The target is a GINS subunit domain-containing protein from Nitrososphaerota.

Target sequence: MIRIADSEGVHVTGFELAEVKFTFESAVDVDVAGTKIKAREGEVMNLPRYVAAILEGEKYGQIQEQDMVVELKQAIVKENVQGEFEISTLDEHFYIRLRAYMKKLPETDYDKVESMLYSLLRKRHGKIVRLADSSKLTAELSSKMTVEEREFYVKLHEISSGFTGRIMGGEK

Starting nanobody binder, numbered sequentially along the chain: QVQLVESGGGLVQAEGSLRLSCLVSGDVFDVYMLGWYRQAPGKQREFVARIIMFGAIEYADSVRGRFTISKDNSKKTLYLQMGSLQPEDTAVYYCRLLTDNAYWGQGTQVTVSS

Predicted complex (target, then binder):
Amino acid sequence: MIRIADSEGVHVTGFELAEVKFTFESAVDVDVAGTKIKAREGEVMNLPRYVAAILEGEKYGQIQEQDMVVELKQAIVKENVQGEFEISTLDEHFYIRLRAYMKKLPETDYDKVESMLYSLLRKRHGKIVRLADSSKLTAELSSKMTVEEREFYVKLHEISSGFTGRIMGGEK
Amino acid sequence: QVQLVESGGGLVQAEGSLRLSCLVSGDVFDVYMLGWYRQAPGKQREFVARIIMFGAIEYADSVRGRFTISKDNSKKTLYLQMGSLQPEDTAVYYCRLLTDNAYWGQGTQVTVSS
Repeated sequence: MIRIADSEGVHVTGFELAEVKFTFESAVDVDVAGTKIKAREGEVMNLPRYVAAILEGEKYGQIQEQDMVVELKQAIVKENVQGEFEISTLDEHFYIRLRAYMKKLPETDYDKVESMLYSLLRKRHGKIVRLADSSKLTAELSSKMTVEEREFYVKLHEISSGFTGRIMGGEK
Repeated sequence: QVQLVESGGGLVQAEGSLRLSCLVSGDVFDVYMLGWYRQAPGKQREFVARIIMFGAIEYADSVRGRFTISKDNSKKTLYLQMGSLQPEDTAVYYCRLLTDNAYWGQGTQVTVSS
């Protein structure tokens, strides 16, 4: 499982505010985070994810995750055709969306998606390590990376430049 | 042809130890994950431990602190050192390899008597 590296994940507001389809598995008449929700069993609503997550946690229904297989395949293809010094653009919430989608997959589909995710990670990891070693994170590069990758890049660059600085700065 | 052959299973008393091996044979390209899974009678197969690419190691909560996964690349062998075994650890243990394809071994039986 891919780990979110720090507390910046607490403020993934775009992901949490985005509307998702929610399918009710029971009749409800509740107030969730200031939102009045009245629904029948089987009803489908578009709700902000943070509201839908509370309802799902209380077992009133399930979030209908957007299928990401095509997006993932396209990401792999784009990444493989670009050179080693270029990184393709991923949506900044790509990995968190993909993890949410994977949690809903039947076992037979999970293995295939997991393999594709590892393939993409291996390629992008190598490119990020190379880029971070040589330069600070620019706005252009940042716009191509997910939130997790931006954090990874910044930390790698700090470690690499700090090492060089320690050696070249000299102590006596 | 990629093959996974588990060995080292058997009968062991509670609180005992056992070491499983999984030999990976064939031409293998770009290993993403090597791991151990287990299936007790009447239950679904469950994750036990894995080594993912770049060396990160993960354990199921039920085995953390008791089991140790390791590998020897020169021998193409994955190991699972199992300590403090309990009857609940009784299962068929499977080796799993993930590349662009998923591969499973045939399994090795571990039986822990009380």

All structures and binding changes described here were predicted by a model, and none was measured.

The first mutant carried F54G/L98Q, and its predicted binding worsened. In the starting binder, F54 in CDR2 lay against target H125, while L98 in CDR3 nestled among target E114, S115 and Y118. Glycine removed the ring, and glutamine put a polar amide in place of a hydrocarbon. Either swap could have weakened the packing, but the mutant could not be docked reliably, so its contacts were unknown. The starting design remained the current lead.

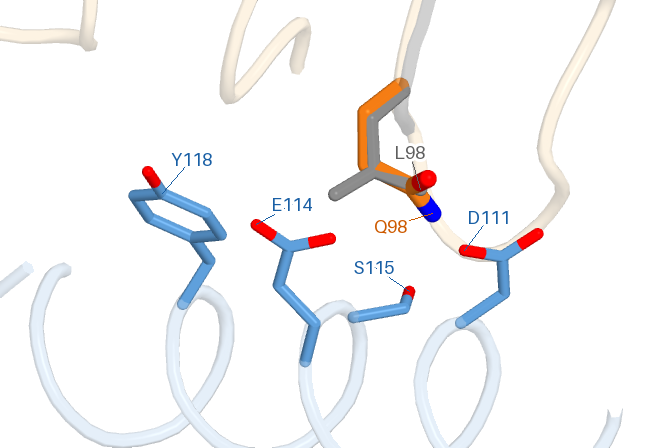
L98Q overlaid on the earlier design's pose near target D111, E114, S115 and Y118, with the old side chain gray, the new one orange and target residues blue. Here and below, any dashes link polar atoms that lie close in one sampled model; the text counts only contacts that most of the models share.

Under F54Y alone, predicted affinity for the target went down. Tyrosine kept the ring that had met target H125 and added only a hydroxyl, yet the model found no dependable placement for this binder. The contacts offered no explanation, and the swap was dropped.

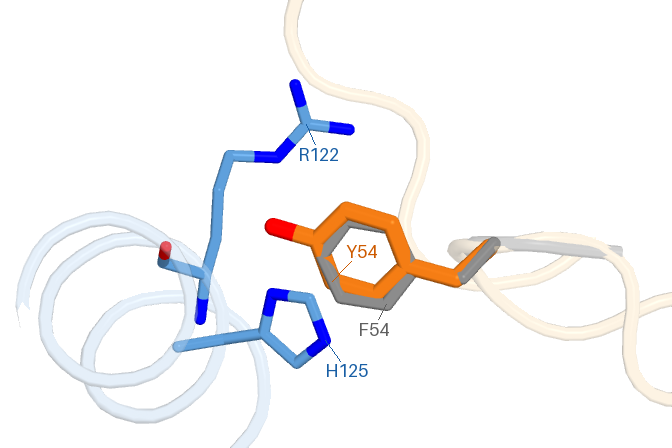
F54Y overlaid on the earlier design's pose, with target R122 and H125.

From what the model said, E58N/L98V diminished binding. The binder's E58, in CDR2, had formed a hydrogen bond with the backbone of target M1. Asparagine is shorter and uncharged, and valine at 98 has less reach toward target E114, S115 and Y118 than leucine. Either shortening might have mattered, but the binding geometry was too uncertain to tell. Neither swap was kept.

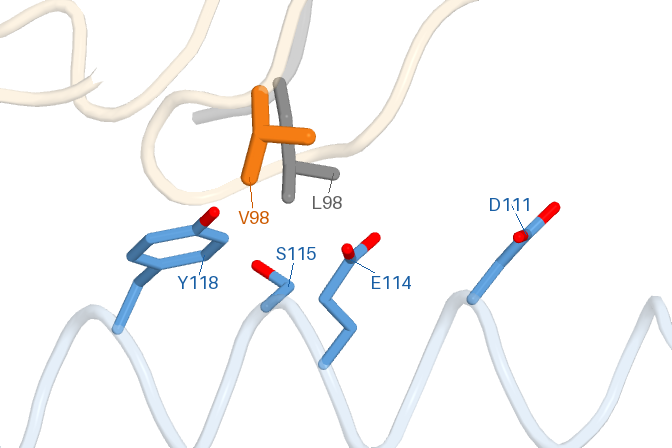
L98V with target D111, E114, S115 and Y118.

When I52F/M53E was introduced, the computed verdict for binding was impairment. Both of these CDR2 residues had rested on target Y118, and M53 also reached target L121 and R122. No trustworthy complex emerged. Phenylalanine may have crowded Y118, or glutamate may have been a poor neighbor for the hydrocarbon of L121, despite the positive charge of R122 nearby. The current lead was unchanged.

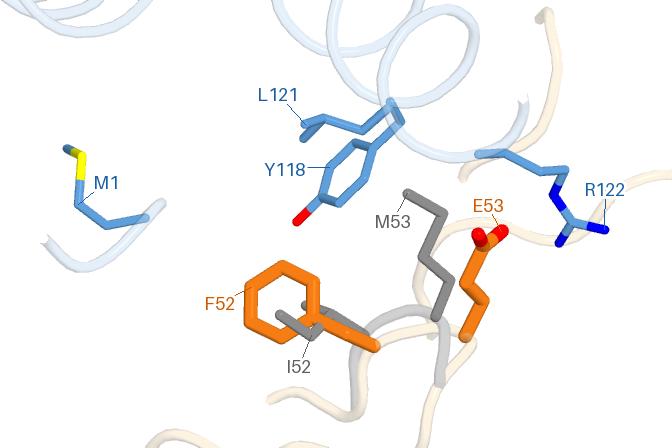
I52F/M53E overlaid on the earlier design's pose, with target M1, Y118, L121 and R122.

The M53N/A102S mutant lost predicted affinity. Asparagine replaced the long, flexible methionine that had spanned target Y118, L121 and R122, while serine replaced a CDR3 alanine that only grazed target D111. Again the binder could not be placed with confidence. A polar residue at 53 was the likelier cause, given the packing at stake, although the swaps were not separated. Both were discarded.

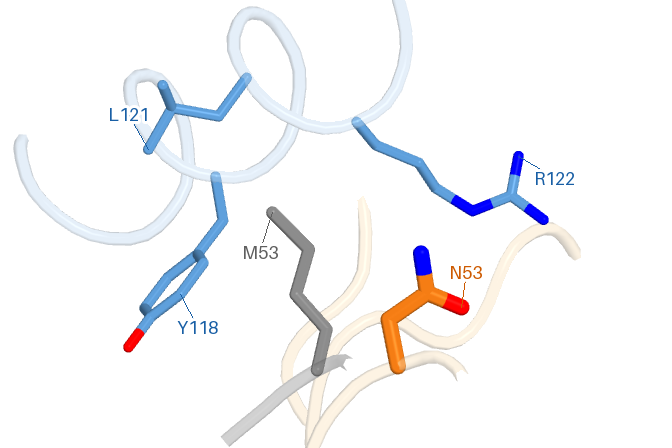
M53N with target Y118, L121 and R122.

Next came R96K, and with it predicted binding improved greatly. In CDR3, R96 had formed salt bridges with target D111 and E114, whereas K96 paired with D111 alone. Elsewhere, the binder's M33 settled against target Y118 and its framework residue R45 gained a salt bridge to target E107, while D100 lost a backbone hydrogen bond to target S115. Lysine keeps the positive charge in a smaller group than arginine's broad guanidinium, which perhaps let the surrounding surfaces fit together better. This mutant became the current lead.

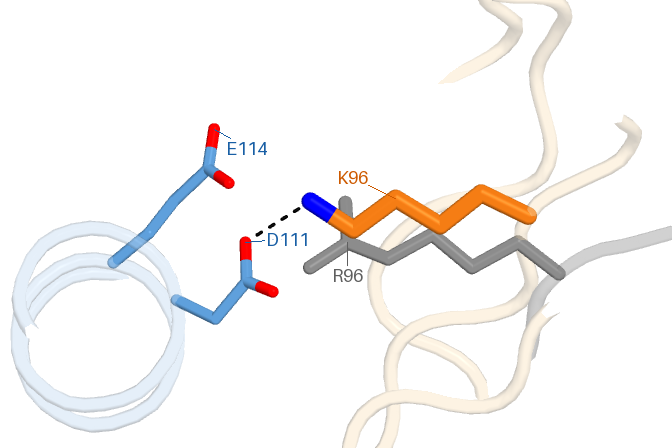
R96K with target D111 and E114.

Under K96R/A102V, modelled affinity went down sharply. The restored arginine again bridged target D111 and E114, but the binder shifted on the target and its M33 left target Y118. V102 only brushed D111, against which A102 had packed in the current lead. The reversal at 96 was the likely cause, since that position had already shown a large effect by itself, though valine may have contributed. The current lead kept K96 and A102.

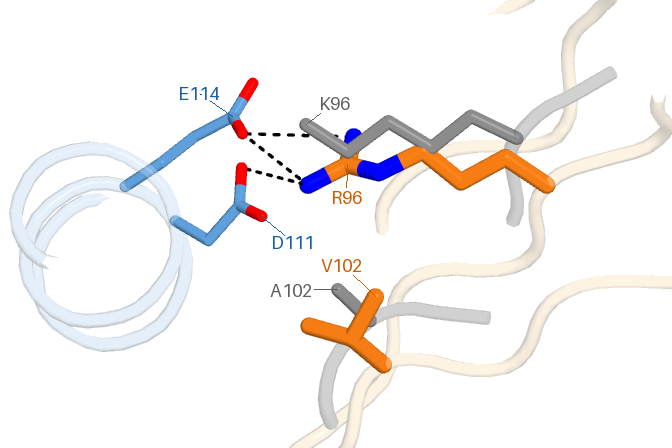
K96R/A102V with target D111 and E114.

According to the model, A102I had little effect on binding. Isoleucine sat against target D111 as alanine had, so there was evidently room for a larger side chain. The binder's D30 gained packing against target R122, while its M33 and R45 lost their contacts with target Y118 and E107. Those losses suggested that neither contact was the main source of the earlier gain from lysine. The swap was not adopted.

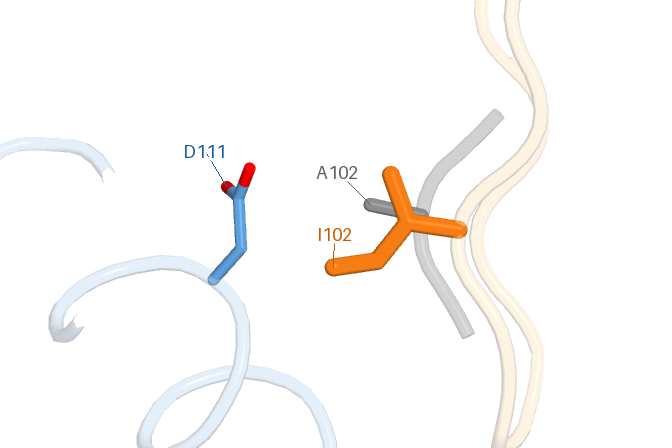
A102I with target D111.

With M33S/F54Y introduced, the predicted verdict was severe impairment. Serine removed most of the CDR1 side chain that had leaned on target Y118, and tyrosine added a hydroxyl to the ring facing target H125. The model gave no reliable arrangement of the complex, so the loss could not be traced to a particular contact or to either swap. The current lead stood.

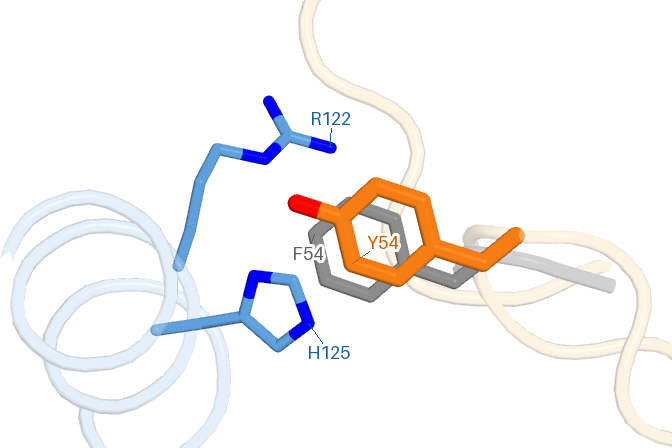
F54Y overlaid on the earlier design's pose, with target R122 and H125.

The D30N/R50S mutant roughly kept its predicted affinity. In CDR1, D30 had formed a salt bridge with target R122, which N30 scarcely reached. In CDR2, R50 had paired with target E114, and S50 made no persistent contact. However, R50 had also been close to the like charge of target R99, so relief of that repulsion may have offset the lost attraction. These salt bridges appeared dispensable, but the mutant offered no advantage and was set aside.

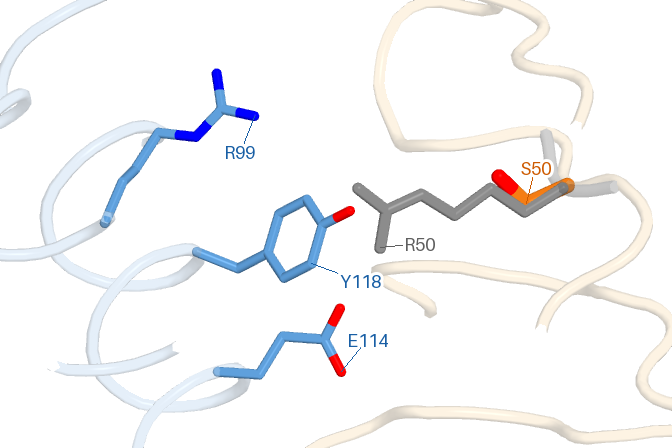
R50S with target R99, E114 and Y118.

The pair M53L/L98I followed, and predicted binding held about level. L53 still lay against target Y118 and R122 but no longer reached L121, and I98 kept leucine's contacts with target E114, S115 and Y118. The binder's D100 regained its backbone hydrogen bond to S115, while V31 lost one to R122 and Y32 drew away from S115. Both swaps preserved size and hydrophobic character, which plausibly explained why they were tolerated. Neither was carried forward.

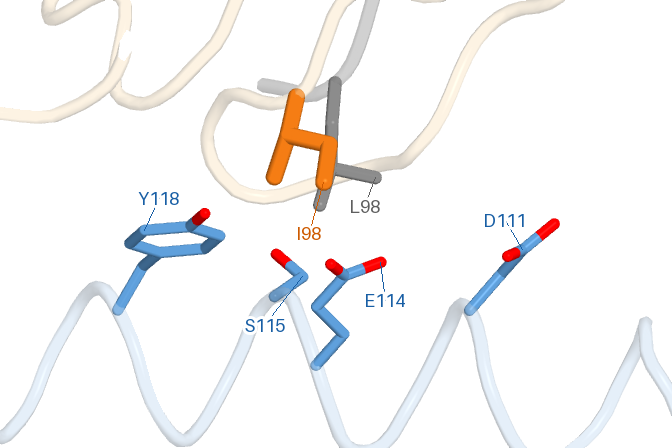
L98I with target D111, E114, S115 and Y118.

Under F29T/F54Y, predicted affinity went up. Position 29, in CDR1, had no lasting contact with the target as either phenylalanine or threonine, and Y54 lay against target H125 as F54 had. The contacts therefore did not explain the gain. Threonine might have altered the shape of its loop, but it was not tested alone. F54Y had appeared in poorer mutants before, so its effect seemed to depend on the surrounding sequence. Both swaps entered the current lead.

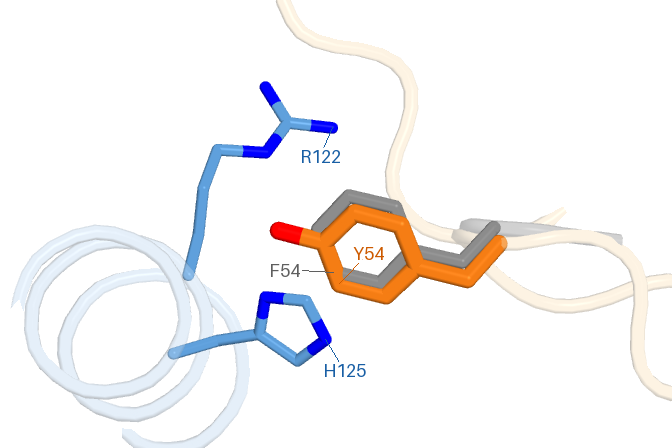
F54Y with target R122 and H125.

By the model's account, M33G/K96R greatly diminished binding. Glycine removed the side chain that had touched target Y118, and arginine replaced the lysine paired with target D111. No credible docking remained from which to read new contacts. The result agreed with the earlier preference for lysine at 96, although a flexible glycine might also have unsettled CDR1. The mutant was rejected.

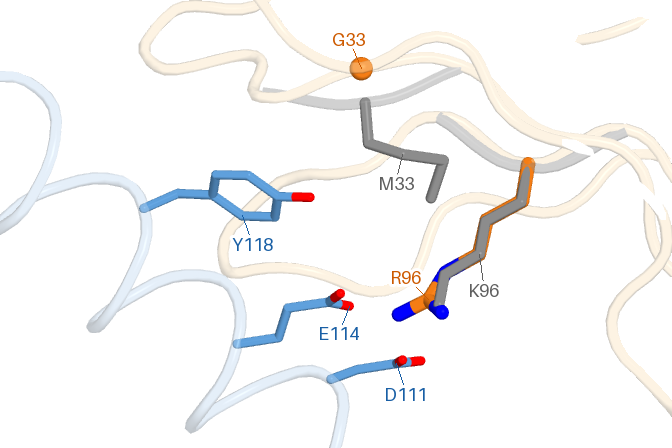
M33G/K96R overlaid on the earlier design's pose, with target D111, E114 and Y118.

When Y32F/Y54L was introduced, the expected result was weaker binding. In CDR1, F32 retained the tyrosine's packing against target S115, Y118, S119 and R122, but L54 made only glancing contact with target H125. The binder's W104 gained a hydrogen bond to target D111, which did not make up the difference. Losing a flat ring beside the histidine was the more apparent explanation, though the missing hydroxyl at 32 could not be excluded. Both tyrosines stayed in the current lead.

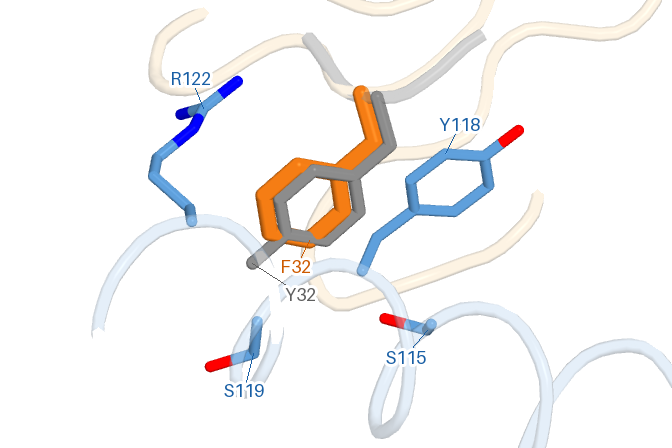
Y32F with target S115, Y118, S119 and R122.

The M33S/A56K mutant more or less kept its computed affinity. S33 was left at the fringe of target Y118, and position 56, in CDR2, did not engage the target steadily as alanine or lysine. Methionine at 33 thus appeared unnecessary in this setting, and the earlier large loss with M33S/F54Y was hard to blame on that missing contact alone. The current lead did not change.

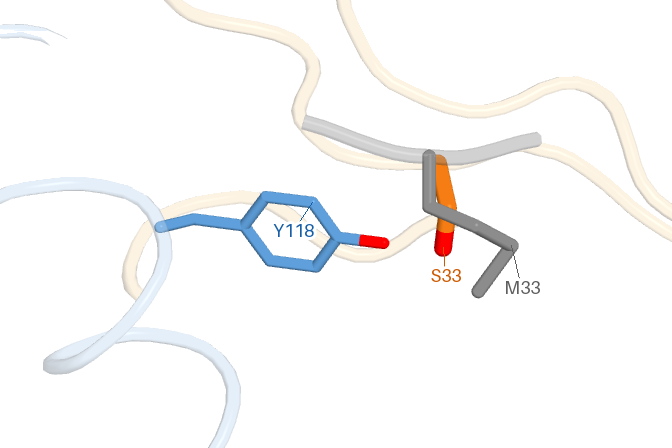
M33S with target Y118.

For D30Q/E58Q, predicted binding improved. The salt bridge from the binder's D30 to target R122 gave way to a hydrogen bond from Q30, which also packed along that arginine. Position 58 had no stable target contact in either the current lead or the mutant. Meanwhile, the binder's V31 lost its backbone hydrogen bond to R122, Y32 moved off R122, and L98 moved off target S115. Glutamine's extra length may have suited R122 better than the short aspartate or asparagine, but the swaps together also removed negative charge, and neither could be credited alone. Both were kept.

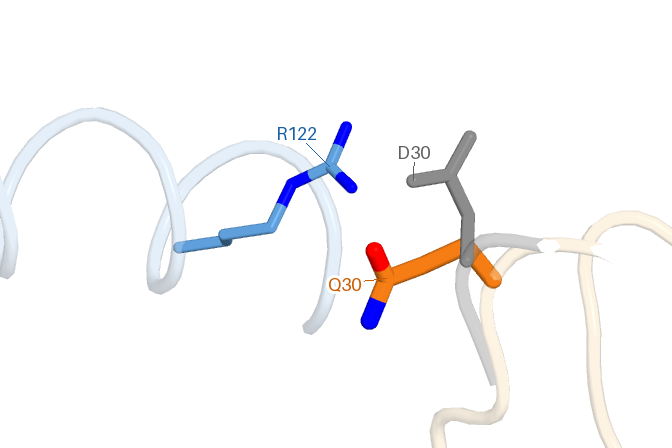
D30Q with target R122.

The best design overall carried F29T/D30Q/F54Y/E58Q/R96K. Its predicted binding was far better than that of the starting nanobody, and the modelled interface was of moderate confidence.

Final sequence: QVQLVESGGGLVQAEGSLRLSCLVSGDVTQVYMLGWYRQAPGKQREFVARIIMYGAIQYADSVRGRFTISKDNSKKTLYLQMGSLQPEDTAVYYCKLLTDNAYWGQGTQVTVSS

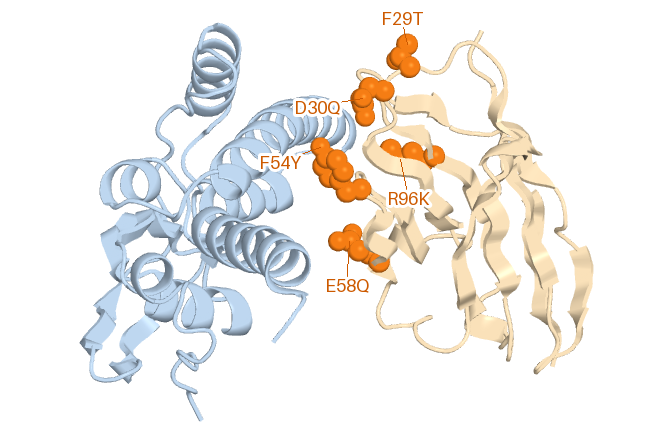
The whole final complex, with the target pale blue, the binder pale orange and side chains that differ from the start shown as orange spheres.

The predictions favored a binder that met the target's helical surface from E107 to H125 with positive charge at one end and close packing along the rest. The clearest preference was for lysine over arginine at binder position 96, opposite target D111, with A102 alongside. The binder's R45 and R50 paired with target E107 and E114, although each salt bridge could be lost at little predicted cost. Around target Y118, the favored arrangement was an aromatic ring at binder position 32 and medium-sized hydrophobic side chains at 52, 53 and 98, with the backbone of T99 hydrogen bonded to target S115. Target R122 was well served by glutamine at 30, and target H125 by an aromatic ring at 54, where tyrosine was favored only in combination with other swaps.

The predictions argued most directly against arginine at 96. They also disfavored mutants with polar residues at 53, glutamine or valine at 98, no ring at 54, or glycine at 33, although each of those changes was tested only alongside another swap.